A minibinder for the siroheme decarboxylase beta subunit

Target, the siroheme decarboxylase beta subunit of Methanosarcina barkeri: MDKTDVKLLKLVQDGIPITHSPFKGFASELGISEQEVVDRLKNLQKAGKIRRFAASIGHRAIGITANAMCVWNVPDEQIETVGNIMAEFPEVTHCYERPRYPDWPYNLFTMVHSYTPEDCEKVAVRISEATGIRDYTLFFSEREFKKTGVRL

Starting binder: SNRIRFSLGDDPSETRQEVWNEFMIILEQAMENIDEDPLFAENFDADKAIYAFFRIPKGELSNDEIEEAVSDLALDILEALQKAGQQ

The predicted pose of the binder on its target:
């Protein structure tokens, strides 16, 4: 790890922005190209100096929303009708059809936003009742669950 | 807004559940970007990300492979943002 790598880690310690050209400011400060910033970060990961990249909650409001990814096994002939019904729910922000896999039958997924994990589950029940689709699963963040008040 | 951060090699290890939670956060961010940013969307392979997502709850990935999947998703997002900024 050279002196440039040390300066890079210090510059990025508060996170890398999720905006266009996310490395431009770092590259300018270091006097190197954006591609060299990327290459150095990848090499630091490969060398074990960076274990992994992950999100931080940065400026996210605490305790306001719960998020669930809901995956649905929808008969192929019903996919368009079911997807249109799901997209009409105000709690649903994304609704995507994806290919099935031999041991993963879910071919439609939705992002459901509400105030608590329990509210997300209630939304999924309402969607199930409206569409007739019973084979679904929700995935939650445990940290978001703890923040939204199972312990508070 | 969310930011991409990193864990150093000597930081305490995280549980499988904690790493899974981070995957969900990053995946949600990527889906928001696809909806809101056409330049990001054309440079980001959503199918790759969603396929990795489906394999984690099926138990097909080791703890090391899950950590690698989170890092790959985070880096794929940043590279798509870089390419979007070049257009």
């Amino acid at each position: 790890m050279d002196k440039t790598d040390v300066k890079l880690l210090k510059l990025v310690q508060d996170g890398i922005p999720i905006t266009h050209s996310p490395f431009k400011g770092f590259a300018s400060e270091l006097g190197i190209s954006e591609q060299e910033v990327v290459d150095r970060l990848k090499n630091l990961q490969k060398a074990g100096k960076i274990r992994r990249f992950a999100a931080s909650i940065g400026h996210r409001a605490i305790g306001i929303t719960a998020n669930a990814m809901c995956v649905w096994n929808v008969p192929d002939e019903q996919i368009e009708t079911v997807g249109n019904i799901m997209a009409e729910f105000p709690e649903v922000t994304h609704c995507y059809e994806r290919p099935r896999y031999p041991d993963w039958p879910y071919n439609l997924f939705t992002m459901v936003h509400s105030y608590t994990p329990e509210d997300c589950e209630k939304v999924a029940v309402r969607i199930s009742e409206a569409t007739g689709i019973r084979d679904y699963t929700l995935f939650f963040s445990e940290r978001e669950f703890k923040k939204t008040g199972v312990r508070l | 807004s969310n930011r991409i951060r990193f864990s150093l090699g000597d930081d305490p290890s995280e549980t499988r559940q904690e790493v899974w939670n981070e995957f969900m956060i990053i995946l949600e961010q990527a889906m928001e970007n696809i909806d809101e940013d056409p330049l990001f969307a054309e440079n980001f392979d959503a199918d790759k990300a969603i396929y990795a997502f489906f394999r984690i709850p099926k138990g097909e990935l080791s703890n090391d492979e899950i950590e690698e999947a989170v890092s790959d998703l985070a880096l794929d997002i940043l590279e798509a943002l870089q390419k979007a900024g070049q257009q």

The binder's single strand pairs with the target strand running from Arg51 to Ser56. Its last helix lies across target Ile16, Phe23 and Phe53, while its first and third helices cover a surface that includes target Met69, Tyr96, Trp104 and Phe139. Several target arginines border these largely nonpolar patches.

All structures and outcomes here are computed predictions, untested by experiment. Each trial is compared with the baseline, the best design up to that point, and every swap is made in the binder.

1. E14P replaces a loop glutamate that forms a salt bridge with target Arg52, and A46L enlarges a third-helix alanine that only grazes target Arg98. The variant is a better predicted binder and becomes the baseline. Pro14 rests against Arg52, and Leu46 against Arg98. A stiffer loop or fuller contact with the hydrocarbon stem of Arg98 could be responsible.

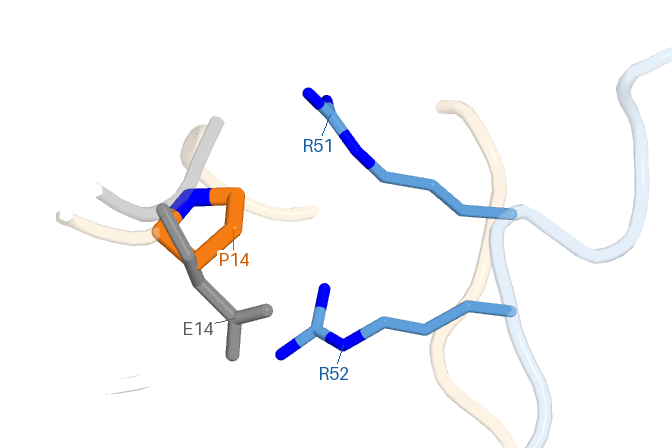
E14P beside target Arg51 and Arg52, with the old side chain gray, the new one orange and target residues blue. Here and below, any dashes link polar atoms that lie close in one sampled model; only those that persist from model to model count as bonds in the text.

2. E22Q and E32L neutralize first-helix glutamates, the former paired with target Arg52 and the latter lying against target His94. Predicted binding is essentially unchanged, and the baseline stands. Both new side chains only brush the target, which suggests that the original contacts contribute little on balance.

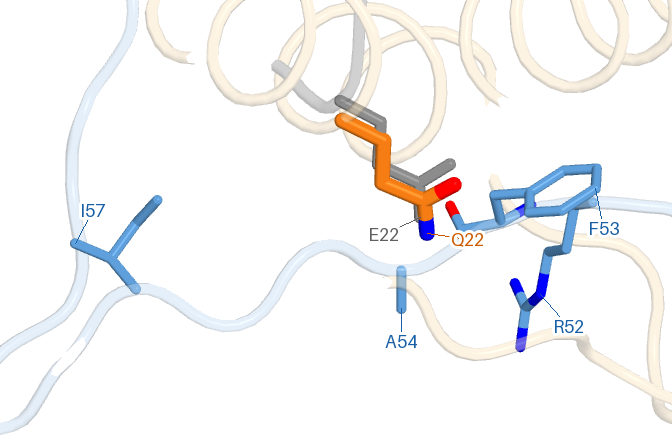
E22Q with target Arg52, Phe53, Ala54 and Ile57.

3. F54I exchanges a third-helix phenylalanine that touches target Trp104. This single swap is predicted to stabilize the complex and is kept. Ile54 reaches target Tyr101 and Phe109 as well as Trp104, although binder Lys58 loses its salt bridge to target Asp103. A compact, branched side chain probably fits among these aromatic rings better than another flat ring does.

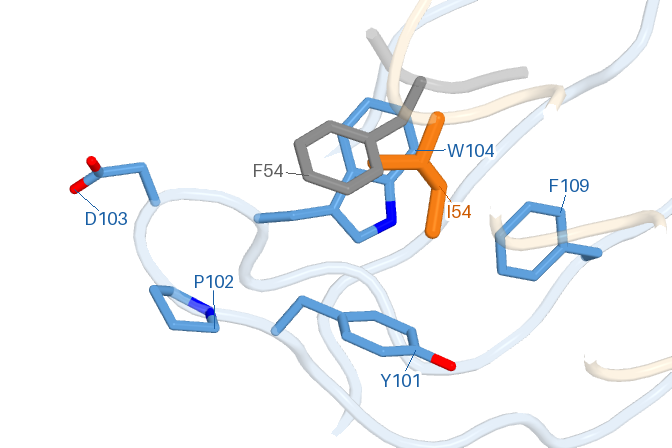
F54I among target Tyr101, Trp104 and Phe109.

4. N21D alters a first-helix asparagine at the fringe of target Ser141 to Arg143. S71T adds a methyl group to a last-helix serine that hydrogen-bonds to target Gln45 and the Phe53 backbone. The modelled interface holds level, and neither swap is retained. Asp21 stays peripheral, while Thr71 leans on Gln45 and Phe53 and bonds to the backbone of target Arg51 and Arg52, apparently an even trade.

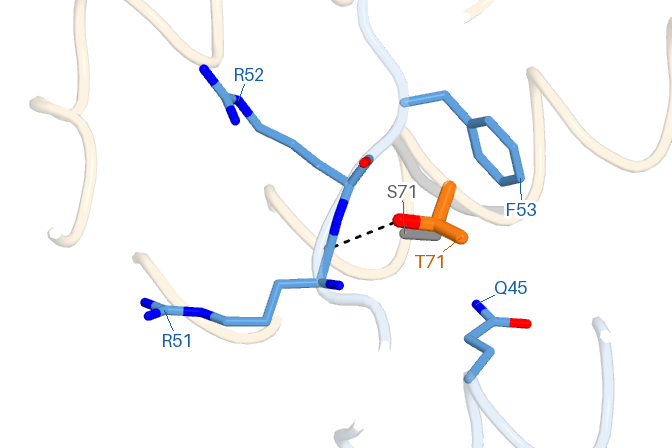
S71T near target Gln45, Arg51, Arg52 and Phe53.

5. R5I changes a strand residue lying against target Ser56, S13E a loop serine hydrogen-bonded to target Arg51, and V70I a last-helix valine on target Ala54. The design is predicted to bind slightly more tightly, so all three carry forward. Glu13 forms a salt bridge with Arg51, while both isoleucines keep their predecessors' partners. Charge pairing may help, as may isoleucine's preference for strands at position 5, but the effects cannot be separated.

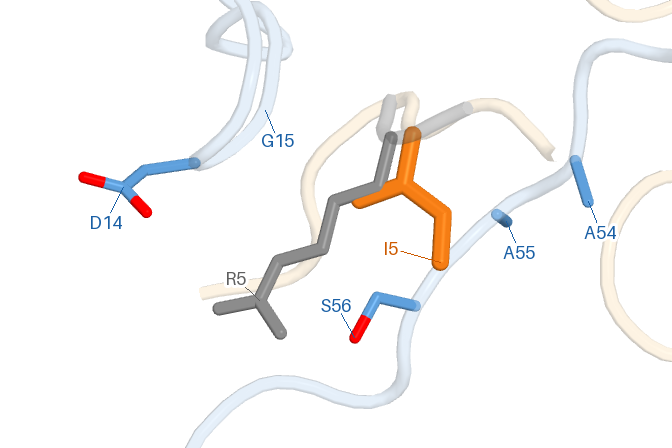
R5I alongside target Asp14, Gly15, Ala54 and Ser56.

6. F6L shrinks a strand phenylalanine set among target Leu9, Val12, Gln13, Ile50 and Phe53. I25D puts a charge at a first-helix position touching target Ile57. The modelled interface improves slightly, giving a new baseline. Leu6 retains Val12, Ile50 and Phe53, and Asp25 stays on Ile57 while forming salt bridges with target Arg60 and Arg143. An acid plausibly suits this basic neighborhood, though the leucine may also contribute.

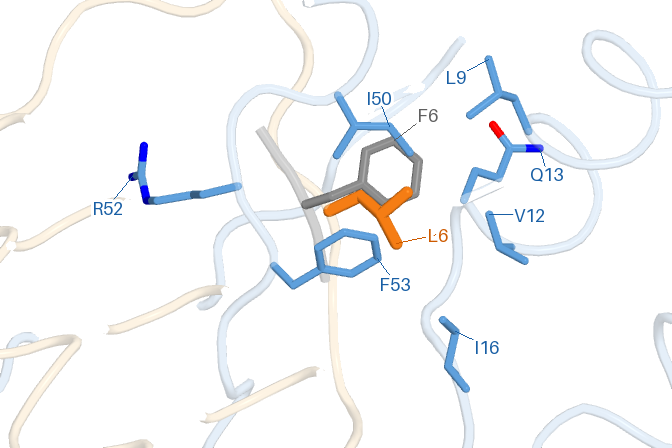
F6L with target Leu9, Val12, Gln13, Ile50 and Phe53.

7. I5L changes the strand isoleucine that touches target Ala54 and Ser56, and E32I replaces the glutamate on target His94. The variant is neither a better nor a poorer predicted binder and is set aside. Leu5 loses its packing against Ala54 but keeps the backbone hydrogen bond, and Ile32 still meets His94. Strand pairing seems to survive a modest change in side-chain shape.

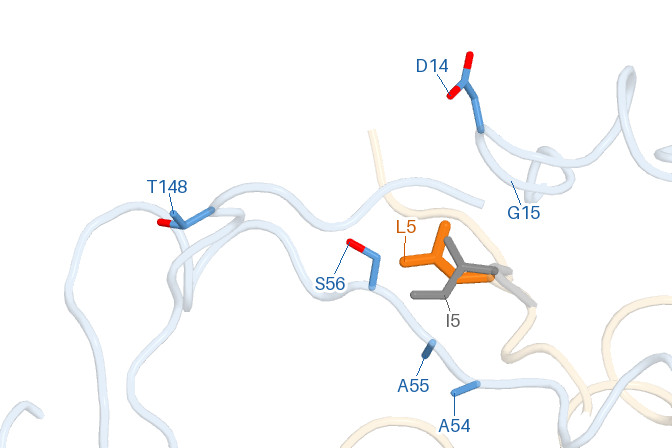
I5L next to target Asp14, Gly15, Ala54 and Ser56.

8. Q82K lengthens a last-helix glutamine that skims the target around Phe23, Glu34, Gln35 and Val38. The predicted stability of the complex hardly moves, so the glutamine stays. Lys82 lies against Phe23, Glu34 and Val38 and hydrogen-bonds to Gln35, but binder Glu28 loses its links to target Arg60 and Asn67. The gains and losses may cancel.

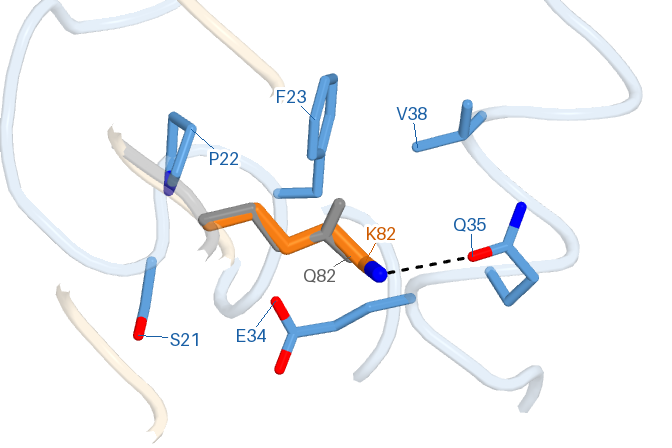
Q82K facing target Phe23, Glu34, Gln35 and Val38.

9. S7G removes a strand side chain that touches target Arg52. M31L replaces a first-helix methionine lying on target Met69, His94 and Tyr96, and D37N neutralizes a loop aspartate hydrogen-bonded to target His20. The result is a far poorer predicted binder and is discarded. Gly7 keeps only the backbone pairing, Leu31 trades Met69 for target Met111 and loses a backbone hydrogen bond to Tyr96, and Asn37 makes no lasting contact. A more flexible strand, leucine's shorter reach and the release of His20 could each be costly.

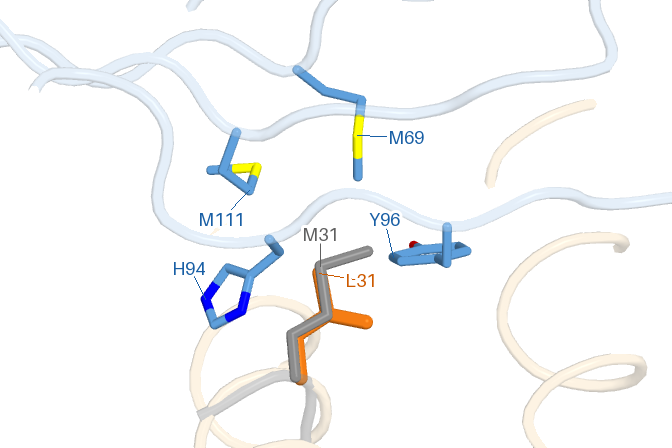
M31L against target Met69, His94, Tyr96 and Met111.

10. G9F puts a ring on a loop glycine whose backbone bonds to target Lys49. It comes with M31L, again replacing the methionine on target Met69, His94 and Tyr96, and I54A, which trims the isoleucine on target Tyr101 and Trp104. Together they are predicted to destabilize the complex greatly, and the baseline is unchanged. Phe9 gives up Lys49 and touches target Val150, Leu31 again loses Met69, and Ala54 reaches only Trp104. The loop may depend on glycine's backbone freedom, and alanine probably underfills the aromatic patch, but no swap can be singled out.

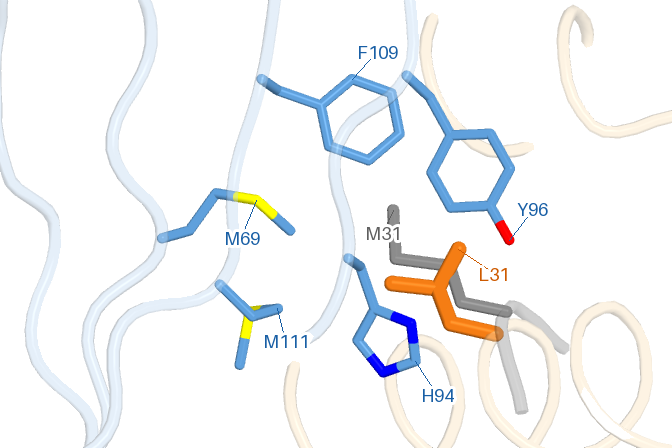
M31L with target Met69, His94, Tyr96, Phe109 and Met111.

11. N33L replaces a first-helix asparagine just within reach of target Ile18, and D37Q replaces the aspartate bonded to target His20. The variant is predicted to bind more weakly and is dropped. Leu33 settles against Ile18, but Gln37 finds no stable partner. As in trial 9, an amide fails to hold His20, hinting that the carboxylate matters, although position 37 never changes alone.

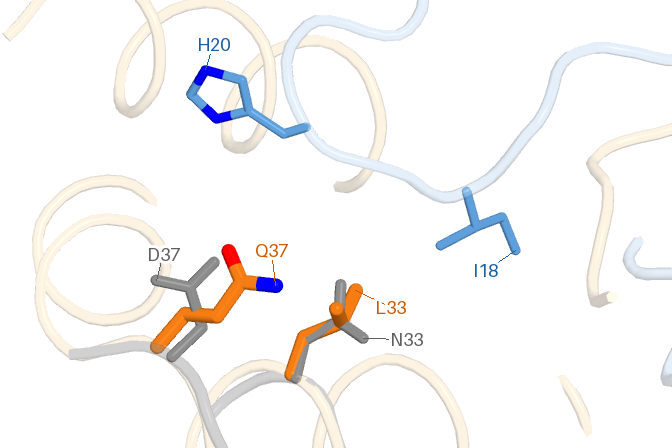
N33L and D37Q near target Ile18 and His20.

12. I5Y and S7G alter strand residues whose side chains meet target Ala54 and Ser56, and target Arg52, respectively. E67M replaces a last-helix glutamate paired with target Arg51 and Arg52. The modelled interface deteriorates, and none of the swaps is kept. Tyr5 extends to target Asp14 and Gly15, Gly7 again makes only backbone bonds, and Met67 touches Arg52 without the salt bridges. Lost charge pairing and a looser strand are both plausible causes.

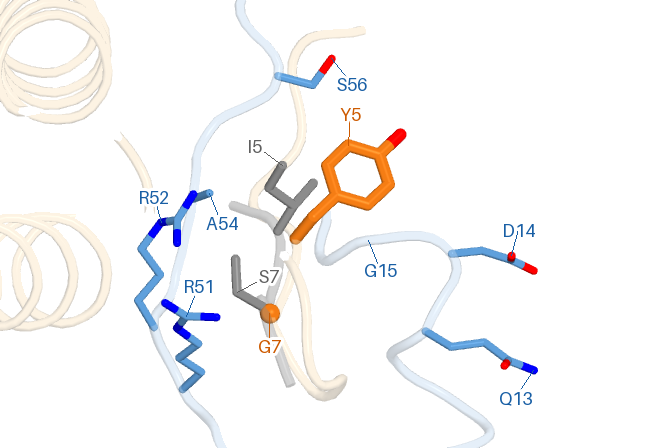
I5Y and S7G along target Asp14, Gly15, Arg51, Arg52, Ala54 and Ser56.

13. W20M replaces a first-helix tryptophan that lies on target Phe139 and hydrogen-bonds to the Phe140 backbone. L81S replaces a last-helix leucine nestled against target Ile18, Thr19 and Pro22. This is a poorer predicted binder, so the baseline remains. Met20 scarcely reaches Phe140, and Ser81 offers only a hydrogen bond to the Thr19 backbone. Reduced nonpolar burial at either site, or both, is the likely cost.

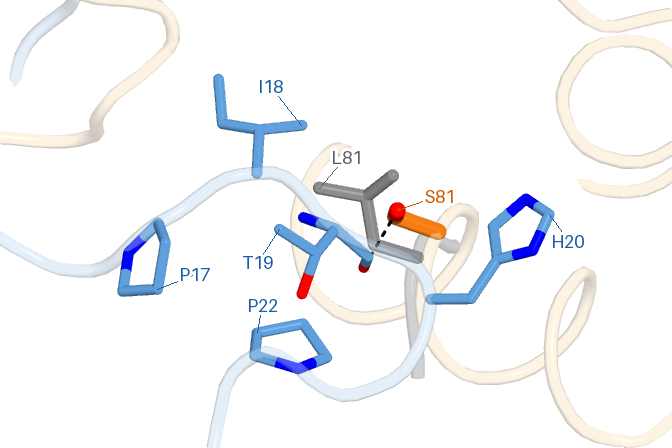
L81S beside target Ile18, Thr19 and Pro22.

14. I26T introduces a hydroxyl at a first-helix position touching target Ala55, and P57A replaces a third-helix proline on target Phe139. The pair is predicted to bind more tightly and is adopted. Thr26 keeps its contact with Ala55 and hydrogen-bonds to that residue's backbone, while Ala57 meets target Trp104 as well as Phe139. Satisfying a backbone polar group may help, and so may exchanging proline for a residue that favors helices.

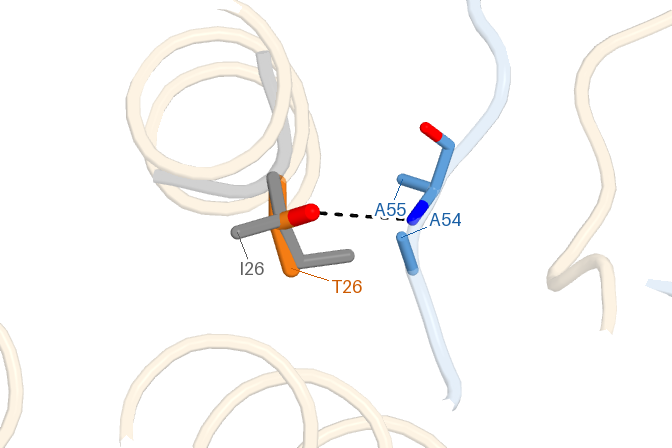
I26T next to target Ala54 and Ala55.

The best design overall is that of trial 14, a far better predicted binder than the start, with a confidently modelled interface. It carries R5I, F6L, S13E, E14P, I25D, I26T, A46L, F54I, P57A and V70I.

Final binder: SNRIILSLGDDPEPTRQEVWNEFMDTLEQAMENIDEDPLFAENFDLDKAIYAFIRIAKGELSNDEIEEAISDLALDILEALQKAGQQ

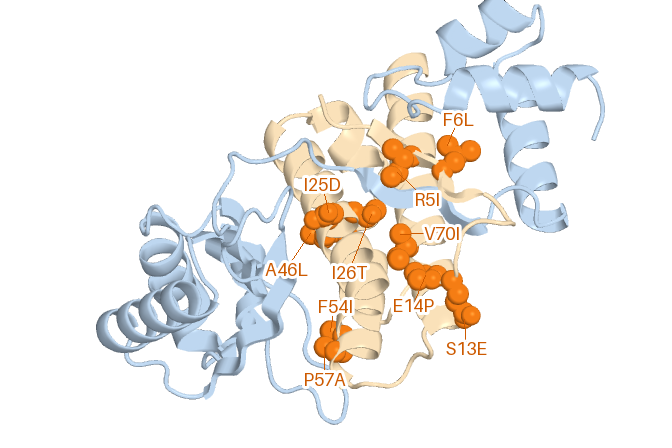
The whole final complex, with the target pale blue, the binder pale orange and side chains that differ from the start as orange spheres.

Against this target, the predictions favor a binder strand paired with target Arg51 to Ser56, with nonpolar side chains at binder positions 4 to 6. They favor isoleucine at binder position 54, among target Tyr101, Trp104 and Phe109, the only gain traced to a single swap.

The other preferences are inferred from combined swaps. Binder Trp20, Met31, Leu46 and Leu81 supply substantial nonpolar contact, while compact Pro14 and Ala57 suit their sites. Acids at binder positions 13, 25 and 67 complement the target's arginines, binder Asp37 holds target His20, and binder Thr26 bonds to the backbone of target Ala55. Binder positions 21, 22, 32, 71 and 82 appear to tolerate the swaps tried.

The predictions disfavor combinations that put glycine in the binder's strand, bulk at position 9, leucine at 31 or alanine at 54, along with those that shrink Trp20 and Leu81 or remove the charge at 37 or 67.